# Recognition of an Actinomycetospora ester cyclase by a nanobody

A surface that mixes carboxylates with exposed hydrocarbon poses a double problem: a binder must compensate charged groups for the water they lose while fitting closely against their nonpolar neighbours. The site on this ester cyclase from Actinomycetospora was such a surface, formed from a helix, a strand and a loop.

The target sequence was: MTEDIEEKARASVEAFNRGDWDAVRATLAPGYIYEETGTNERYEGPDAVIAALQDWKTAFPDATGEIVRIATCGETSILEIVWHGTHFGPIDTGAGVLPPSGRAGSFWAVMWQEWDDGLLVHERHHIDLLTMLANIGAVPAPA

The starting nanobody (VHH) sequence was: DVQLQASGGGSVQAGGSLRLSCVASQNPSDFRSVGWYRQVPGSQRERVALIKHGVSIYAGSVEGRFTISRDNAKNSIYLQMNNLKPEDSAVYYCRAFDEELYWGQGTQVTVSS

Here is the predicted structure of the unmutated complex.
Amino acid sequence: MTEDIEEKARASVEAFNRGDWDAVRATLAPGYIYEETGTNERYEGPDAVIAALQDWKTAFPDATGEIVRIATCGETSILEIVWHGTHFGPIDTGAGVLPPSGRAGSFWAVMWQEWDDGLLVHERHHIDLLTMLANIGAVPAPA
Amino acid sequence: DVQLQASGGGSVQAGGSLRLSCVASQNPSDFRSVGWYRQVPGSQRERVALIKHGVSIYAGSVEGRFTISRDNAKNSIYLQMNNLKPEDSAVYYCRAFDEELYWGQGTQVTVSS
Repeated sequence: MTEDIEEKARASVEAFNRGDWDAVRATLAPGYIYEETGTNERYEGPDAVIAALQDWKTAFPDATGEIVRIATCGETSILEIVWHGTHFGPIDTGAGVLPPSGRAGSFWAVMWQEWDDGLLVHERHHIDLLTMLANIGAVPAPA
Repeated sequence: DVQLQASGGGSVQAGGSLRLSCVASQNPSDFRSVGWYRQVPGSQRERVALIKHGVSIYAGSVEGRFTISRDNAKNSIYLQMNNLKPEDSAVYYCRAFDEELYWGQGTQVTVSS
């Protein structure tokens, strides 16, 4: 059970890295809820979540998650990830647009994931949004 | 030169319905996303509903009550608003995004108790 969840969590990230949306969808429960901190985004259902992930791939077509650490407890998995990417596409900020900067960078994130019967039912993705924005020149870099 | 023209606002009692329409100068499917935002005086515009990648996405406060749709043949985007609440009172804006961001003129929705 625990090893099965860890394998599924790794496979889900690898599917995203490849842009294999059928494989990503296969991991998601029908009522899956995805949340991102920093951006304050919340999506319900596999279709909406995949659209949100595709937005990240629009902004960063080479977006790749490098899993640094996985911990599991019961039906919960926690992933420490470094996201790598190059800002080649526009970012919709709601009130405005960040045009592609061409800048490459990395930022840390943590995913808290809940599983049920081998399917992902909830994820809260804690994103270091300040670092991401600084990497692409949208805000000043920390000193 | 994208132009968006929103209409359909008005006054309604709580629990009522309104349908907003937005006519675009081109096929709505040409955009990365199309949708509706709203604004209360003194606040930032907030997302109400979007269509992106063929999927409708809603703010939590309107889920189950509002429905976004589009009619590509008529270059139109709609927002069906049911079971309206006083908290839904705002100026509503049609919005489209591709490489740039385009806004329609606002249409006022007023929901009285």

All structures and binding effects described here were computed, not measured. Numbering is sequential along each chain and follows no antibody scheme. In each trial, a script made substitutions in the current lead, the best binder design up to that point.

## Trial 1. Binder positions 97 and 98

With p.Phe97Ile and p.Asp98Asn in place, predicted binding fell. In the binder's CDR3, Phe97 had rested against Pro90, Asp92 and Val97 of the target loop, while Asp98 only grazed target Pro90. The variant could not be placed reliably, so its contacts were unknown. A branched isoleucine may cover the loop less well than a flat ring, although the two effects could not be separated. The starting design remained the current lead.

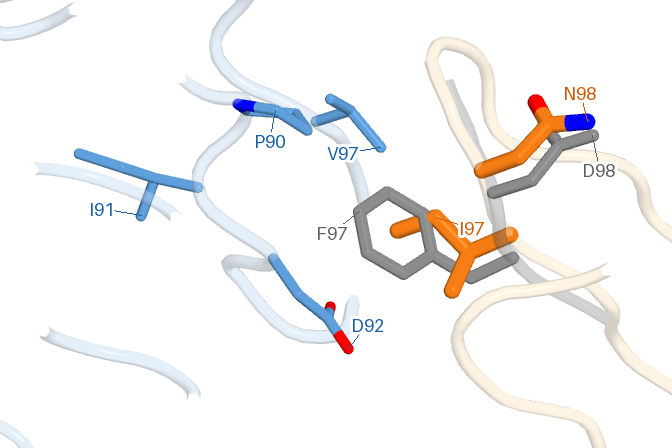
The p.Phe97Ile and p.Asp98Asn substitutions, with old side chains in gray, new ones in orange, and target Pro90, Ile91, Asp92 and Val97 in blue. The close-ups each come from a single predicted structure, whose polar contacts are dashed; a bond that most other predictions lack is treated as absent in the text.

## Trial 2. Binder positions 95 and 98

The prediction for p.Arg95Ile with p.Asp98Val was much worse binding. Arg95, in the binder's CDR3, had formed a salt bridge with target Asp92 and a hydrogen bond to the backbone of target Gly94. Isoleucine's side chain can do neither, and no dependable complex emerged. Because binder Asp98 had been peripheral, losing the arginine was the likelier cause. Neither substitution was kept.

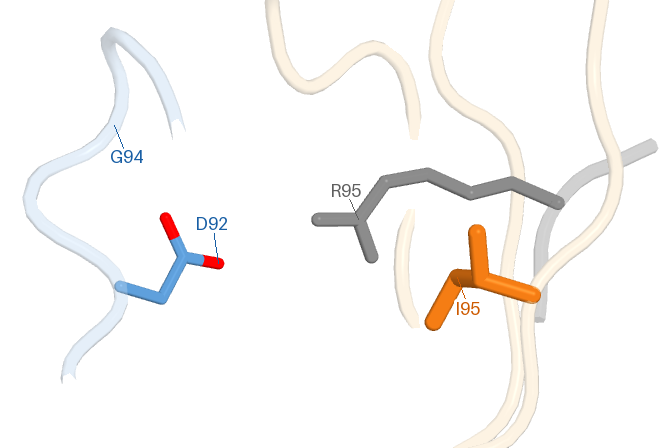
The p.Arg95Ile substitution beside target Asp92 and Gly94.

## Trial 3. Binder positions 52 and 101

Modelling suggested that p.Lys52Arg with p.Leu101Glu severely hindered recognition. Binder Lys52, in CDR2, had made a salt bridge with Asp55 of the target helix, and binder Leu101, in CDR3, had lain against target Gly96. The variant's position was uncertain. Arginine preserves the charge but may have fitted poorly, while glutamate put a charge where a nonpolar contact had been. Either could have been responsible, and both were discarded.

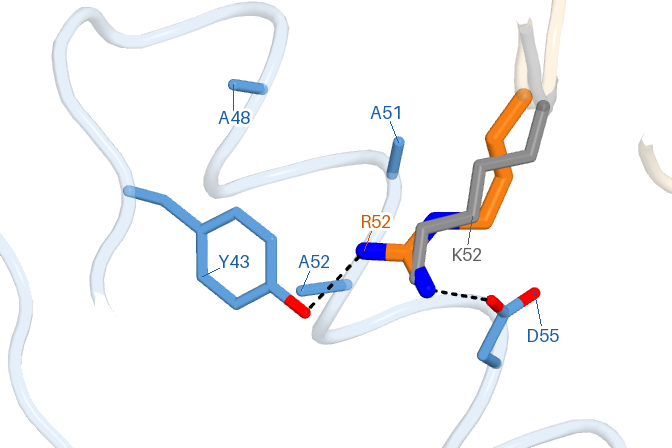
The p.Lys52Arg substitution among target Tyr43, Ala48, Ala51, Ala52 and Asp55.

## Trial 4. Binder positions 53 and 57

The variant carrying p.His53Arg and p.Ile57Val, both in CDR2, was expected to bind more tightly than the current lead. Binder His53 had touched target Ala51 and Gln54 and hydrogen-bonded to Gln54 and Asp55. Arginine kept that packing and made three kinds of polar link to the target: a salt bridge with Asp55, a hydrogen bond to the Gln54 backbone and another to Thr58.

Binder Val57 retained the contact with target Tyr43 and also met Ala48, while binder Lys52 gained a hydrogen bond to that tyrosine. A long cation plausibly suited the acidic helix, though its contribution was not isolated. Both substitutions were carried forward.

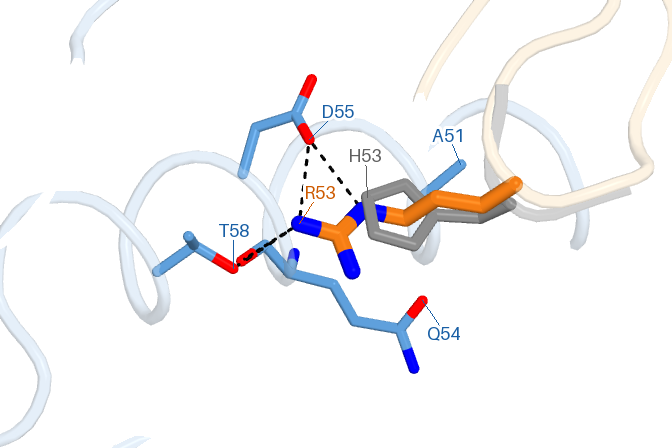
The p.His53Arg substitution with target Ala51, Gln54, Asp55 and Thr58.

## Trial 5. Binder positions 32 and 99

With p.Arg32Gln and p.Glu99Ser introduced, computed binding rose. In the binder's CDR1, Arg32 had leaned on target Thr58, whereas glutamine hydrogen-bonded to target Asp55. In CDR3, Glu99 had packed against target Pro90, whereas serine only brushed Pro90 and Val97. Binder Lys52 exchanged its hydrogen bond to target Tyr43 for simple packing.

A neutral donor may have suited an aspartate already attended by two cations, and removing a carboxylate may have eased the approach to an acidic surface. The pair entered the current lead together.

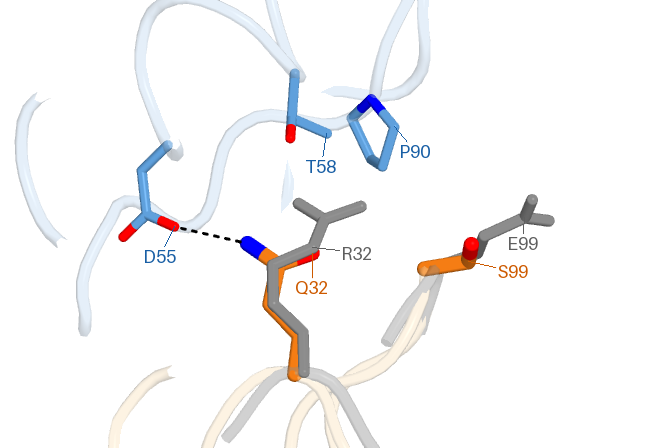
The p.Arg32Gln and p.Glu99Ser substitutions with target Asp55, Thr58 and Pro90.

## Trial 6. Binder positions 53 and 101

For p.Arg53Leu with p.Leu101Ala, the forecast was far weaker binding. Leucine could not reproduce the polar bonds from binder Arg53 to target Gln54, Asp55 and Thr58. Alanine shortened the side chain that had covered target Gly96 and Val97. No trustworthy arrangement was found, so weakening at both helix and loop was only an inference. The current lead stood.

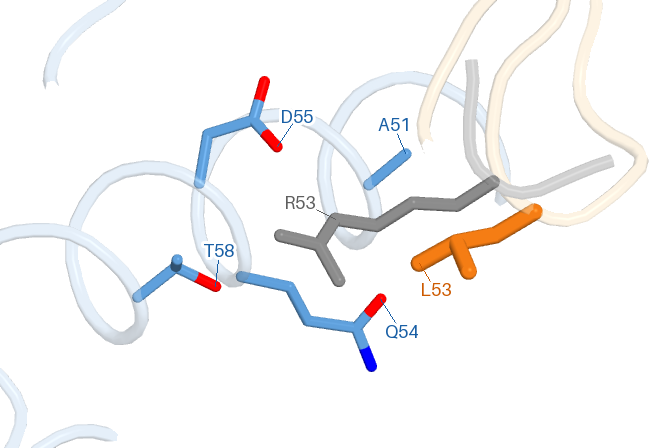
The p.Arg53Leu substitution, overlaid on the earlier design's pose, with target Ala51, Gln54, Asp55 and Thr58.

## Trial 7. Binder positions 57 and 98

The calculations suggested that p.Val57Ile with p.Asp98Gly enhanced recognition. The restored binder Ile57 met target Tyr43 and Ala48, just as valine had. Binder Asp98 had lacked any persistent contact, and glycine lightly touched target Pro90. Next door, binder Phe97 extended its reach to target Ile91, although binder Tyr37 and Lys52 lost their packing on target Gly94 and Tyr43, respectively.

Glycine may have let CDR3 settle against the loop, or helped by removing a negative charge, but the larger isoleucine could also have contributed. Both substitutions were retained.

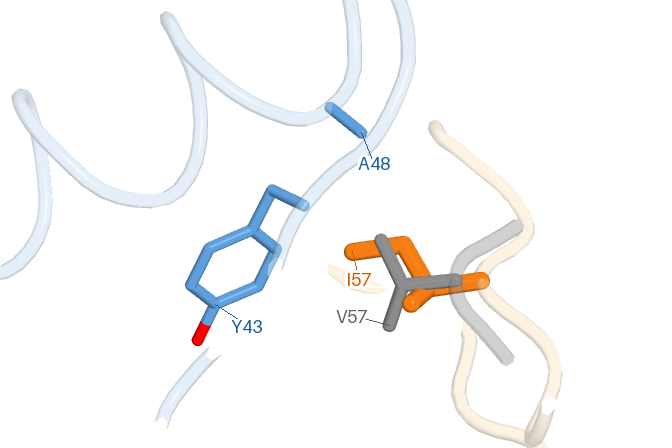
The p.Val57Ile substitution next to target Tyr43 and Ala48.

## Trial 8. Binder positions 52 and 100

The p.Lys52Ala and p.Glu100Leu variant was expected to bind far more weakly than the current lead. Binder Lys52 had lain against target Ala51 and paired with Asp55, whereas binder Glu100, in CDR3, scarcely reached target Val97. The variant had no convincing placement. Alanine lacks both the length and the charge of lysine, making that change the more probable cause. The pair was dropped.

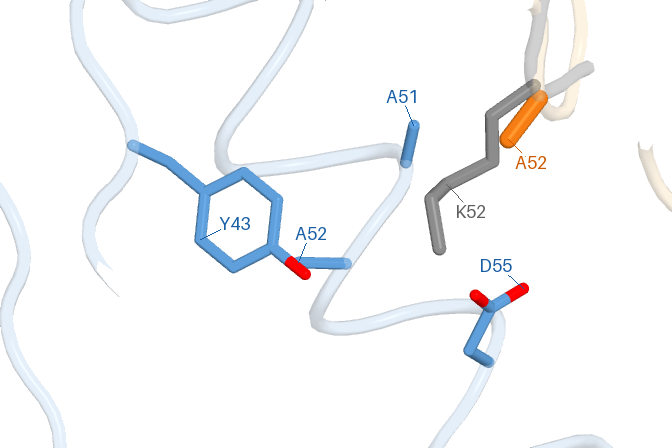
The p.Lys52Ala substitution, superimposed on the earlier design's pose, with target Tyr43, Ala51, Ala52 and Asp55.

## Trial 9. Binder positions 52 and 98

With p.Lys52Asn and p.Gly98Tyr in place, predicted binding fell steeply. Binder Asn52 hydrogen-bonded to target Asp55, but the lysine's salt bridge and packing were gone. Binder Tyr98 found no lasting partner. Binder Ile57 and Phe97 also lost target Tyr43 and Ile91, respectively, although binder Tyr37 regained target Gly94. A neutral hydrogen bond seemed a poor replacement for the ion pair, though losing the glycine may have mattered too. Neither change survived.

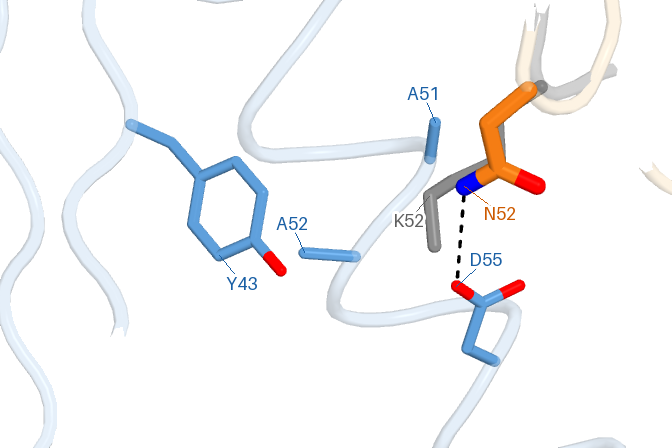
The p.Lys52Asn substitution among target Tyr43, Ala51, Ala52 and Asp55.

## Trial 10. Binder positions 58 and 100

The prediction for p.Tyr58Ser with p.Glu100Thr was essentially unchanged binding. Neither tyrosine nor serine at binder position 58, in CDR2, engaged the target consistently, and threonine skimmed target Val97 as glutamate had. Binder Lys52 picked up packing against target Tyr43 without evident benefit. Both substituted positions appeared to lie at the margin of the interface, and the current lead was left as it was.

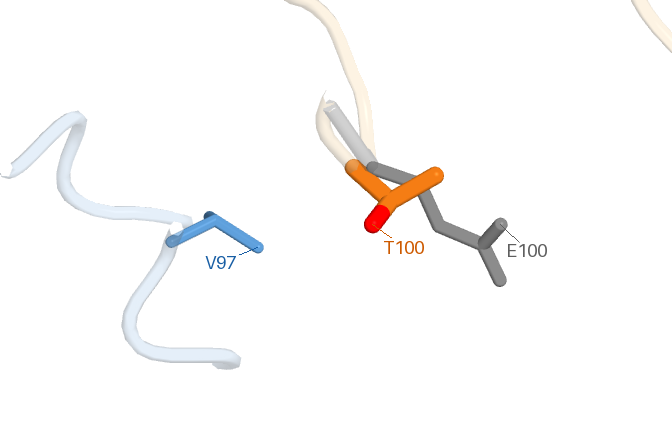
The p.Glu100Thr substitution near target Val97.

## Trial 11. Binder positions 97 and 99

Modelling indicated that p.Phe97Tyr with p.Ser99Glu greatly impaired recognition. Binder Phe97 had spanned target Pro90, Ile91, Asp92 and Val97, of which tyrosine kept only Val97. Glutamate lost even the light contacts of serine. At the target helix, binder Gln32 lost its hydrogen bond to Asp55, and binder Lys52 and Arg53 lost some packing.

New contacts from binder Tyr37 and Trp103 to target Gly94 and Ala95 did not compensate. The added hydroxyl, the restored negative charge or both may have shifted the whole binder. The variant was set aside.

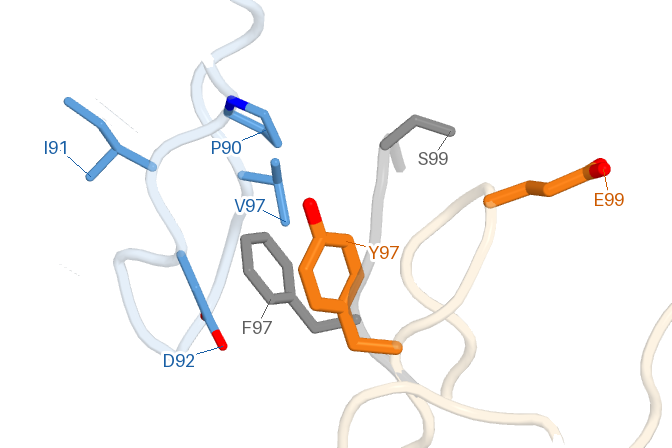
The p.Phe97Tyr and p.Ser99Glu substitutions with target Pro90, Ile91, Asp92 and Val97.

## Trial 12. Binder positions 97 and 98

A variant bearing p.Phe97Met and p.Gly98Asp was expected to bind much less tightly than the current lead. Methionine preserved contact with target Pro90, Asp92 and Val97 but missed Ile91, and aspartate, like glycine, only grazed Pro90. Binder Arg53 lost packing on target Asp55, while binder Tyr37 and Val55 gained it on target Gly94 and Ala51.

These modest shifts did not readily explain so large a decline. The flexibility of methionine and the return of a carboxylate were possible costs. Neither was carried forward.

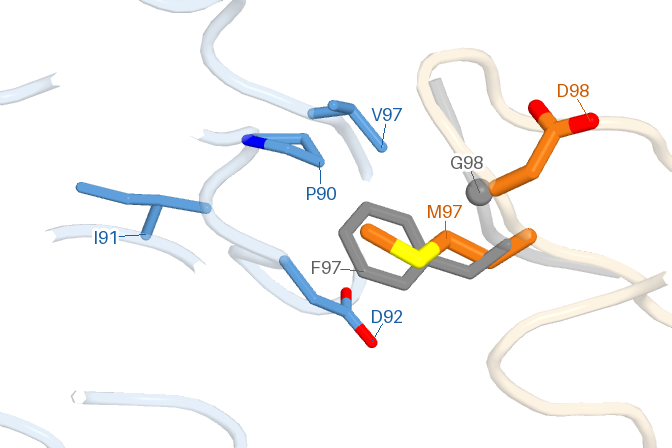
The p.Phe97Met and p.Gly98Asp substitutions beside target Pro90, Ile91, Asp92 and Val97.

## Trial 13. Binder positions 95 and 97

Once p.Arg95Leu and p.Phe97His were introduced, computed binding dropped sharply. Leucine removed the group that had bonded to target Asp92 and Gly94, and histidine offered a smaller, more polar ring to target Pro90, Ile91 and Val97. The complex could not be modelled with confidence, but both the polar and the nonpolar hold on the loop had presumably suffered. The current lead was kept.

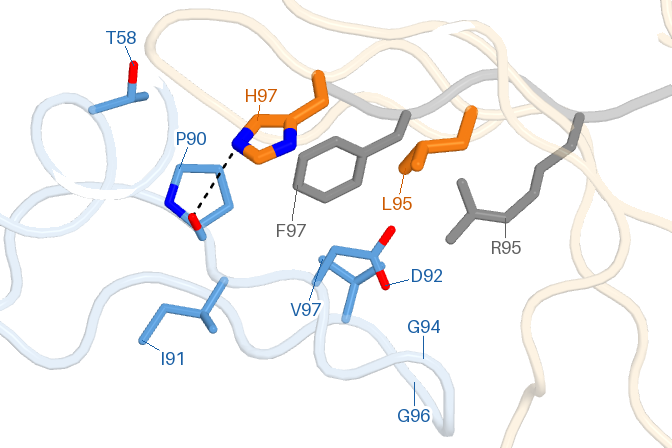
The p.Phe97His and p.Arg95Leu substitutions with target Thr58, Pro90, Ile91, Asp92, Gly94, Gly96 and Val97.

## Trial 14. Binder positions 32 and 97

For p.Gln32Lys with p.Phe97Tyr, the computed result was much poorer binding. Despite its complementary charge, binder Lys32 did not take over glutamine's bond to target Asp55 or form any other stable contact. Binder Tyr97 held target Asp92 and Val97 but lost Pro90 and Ile91. Binder Lys52 and Arg53 again gave up packing on the helix, as binder Tyr37 regained target Gly94.

The resemblance to trial 11 suggested that the hydroxyl was poorly accommodated, although tyrosine was never tried alone. Both substitutions were rejected.

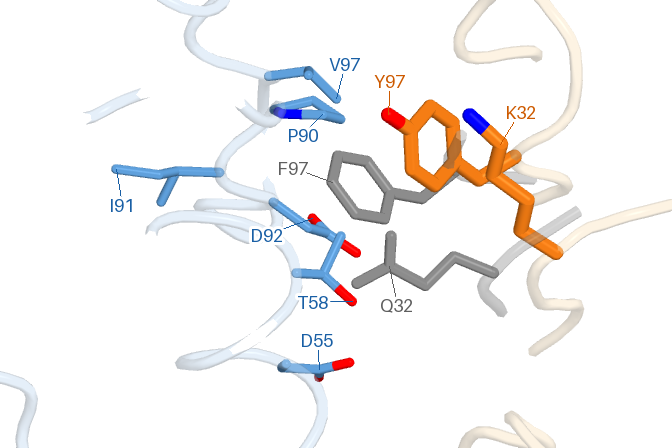
The p.Phe97Tyr and p.Gln32Lys substitutions with target Asp55, Thr58, Pro90, Ile91, Asp92 and Val97.

## Trial 15. Binder positions 53 and 97

The calculations suggested that p.Arg53Tyr with p.Phe97Trp strongly hindered recognition. Tyrosine could not replace the salt bridge between binder Arg53 and target Asp55, and tryptophan may have been too bulky for the loop surface that binder Phe97 had covered. Without a reliable structure, neither explanation could be checked. The current lead did not change.

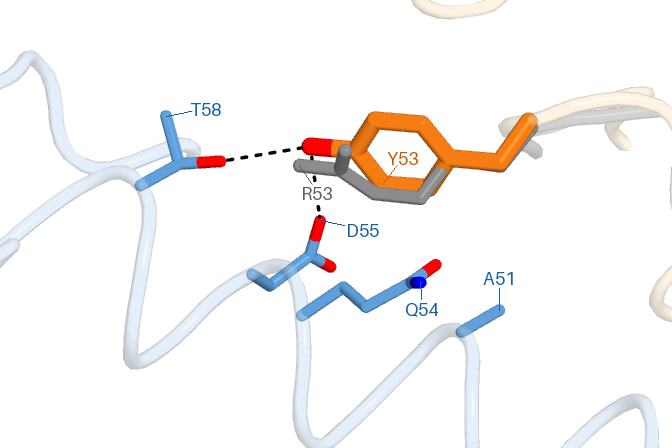
The p.Arg53Tyr substitution with target Ala51, Gln54, Asp55 and Thr58.

## The resulting design

The best design overall came from trial 7 and was predicted to bind far better than the starting nanobody, with a confidently modelled interface. It carried p.Arg32Gln, p.His53Arg, p.Asp98Gly and p.Glu99Ser, position 57 having returned to isoleucine.

Its sequence was: DVQLQASGGGSVQAGGSLRLSCVASQNPSDFQSVGWYRQVPGSQRERVALIKRGVSIYAGSVEGRFTISRDNAKNSIYLQMNNLKPEDSAVYYCRAFGSELYWGQGTQVTVSS

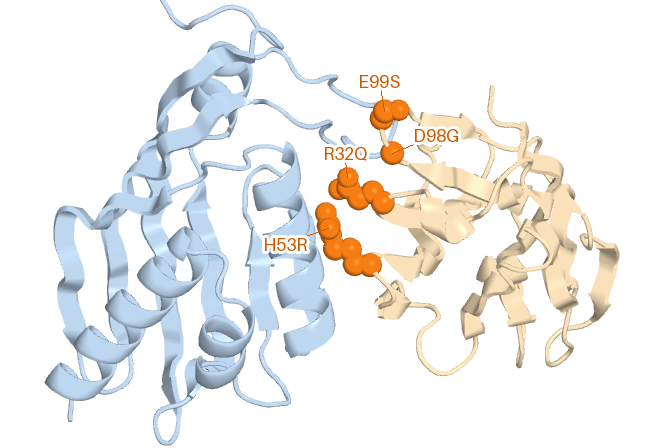
The whole final complex, with the target in pale blue, the binder in pale orange and the side chains that differ from the start as orange spheres.

## What the target asked of a binder

At the helix, the predictions favored surrounding target Asp55 with two cations, binder Lys52 and Arg53, and a neutral donor, Gln32. At the loop, they favored binder Arg95 for target Asp92 and the Gly94 backbone, the plain aromatic ring of binder Phe97 across target Pro90, Ile91, Asp92 and Val97, and nonpolar binder Leu101 against target Gly96 and Val97. Small, uncharged residues at binder positions 98 and 99 accompanied gains, while positions 58 and 100 tolerated serine and threonine.

Isoleucine or valine at binder position 57 covered target Tyr43 and Ala48. Binder Arg47 paired with target Glu41, binder Val55 rested on target Asp47 and Ala48, and binder Glu63 lay near the like-charged target Glu44, but none of these three was varied.

Because substitutions always came in pairs, the lessons for single positions remained inferences. Within that limit, the predictions argued against removing the positive charge at binder position 52, 53 or 95, returning carboxylates to 98 or 99, shortening or charging Leu101, and assuming that a close relative could stand in for Lys52 or Phe97.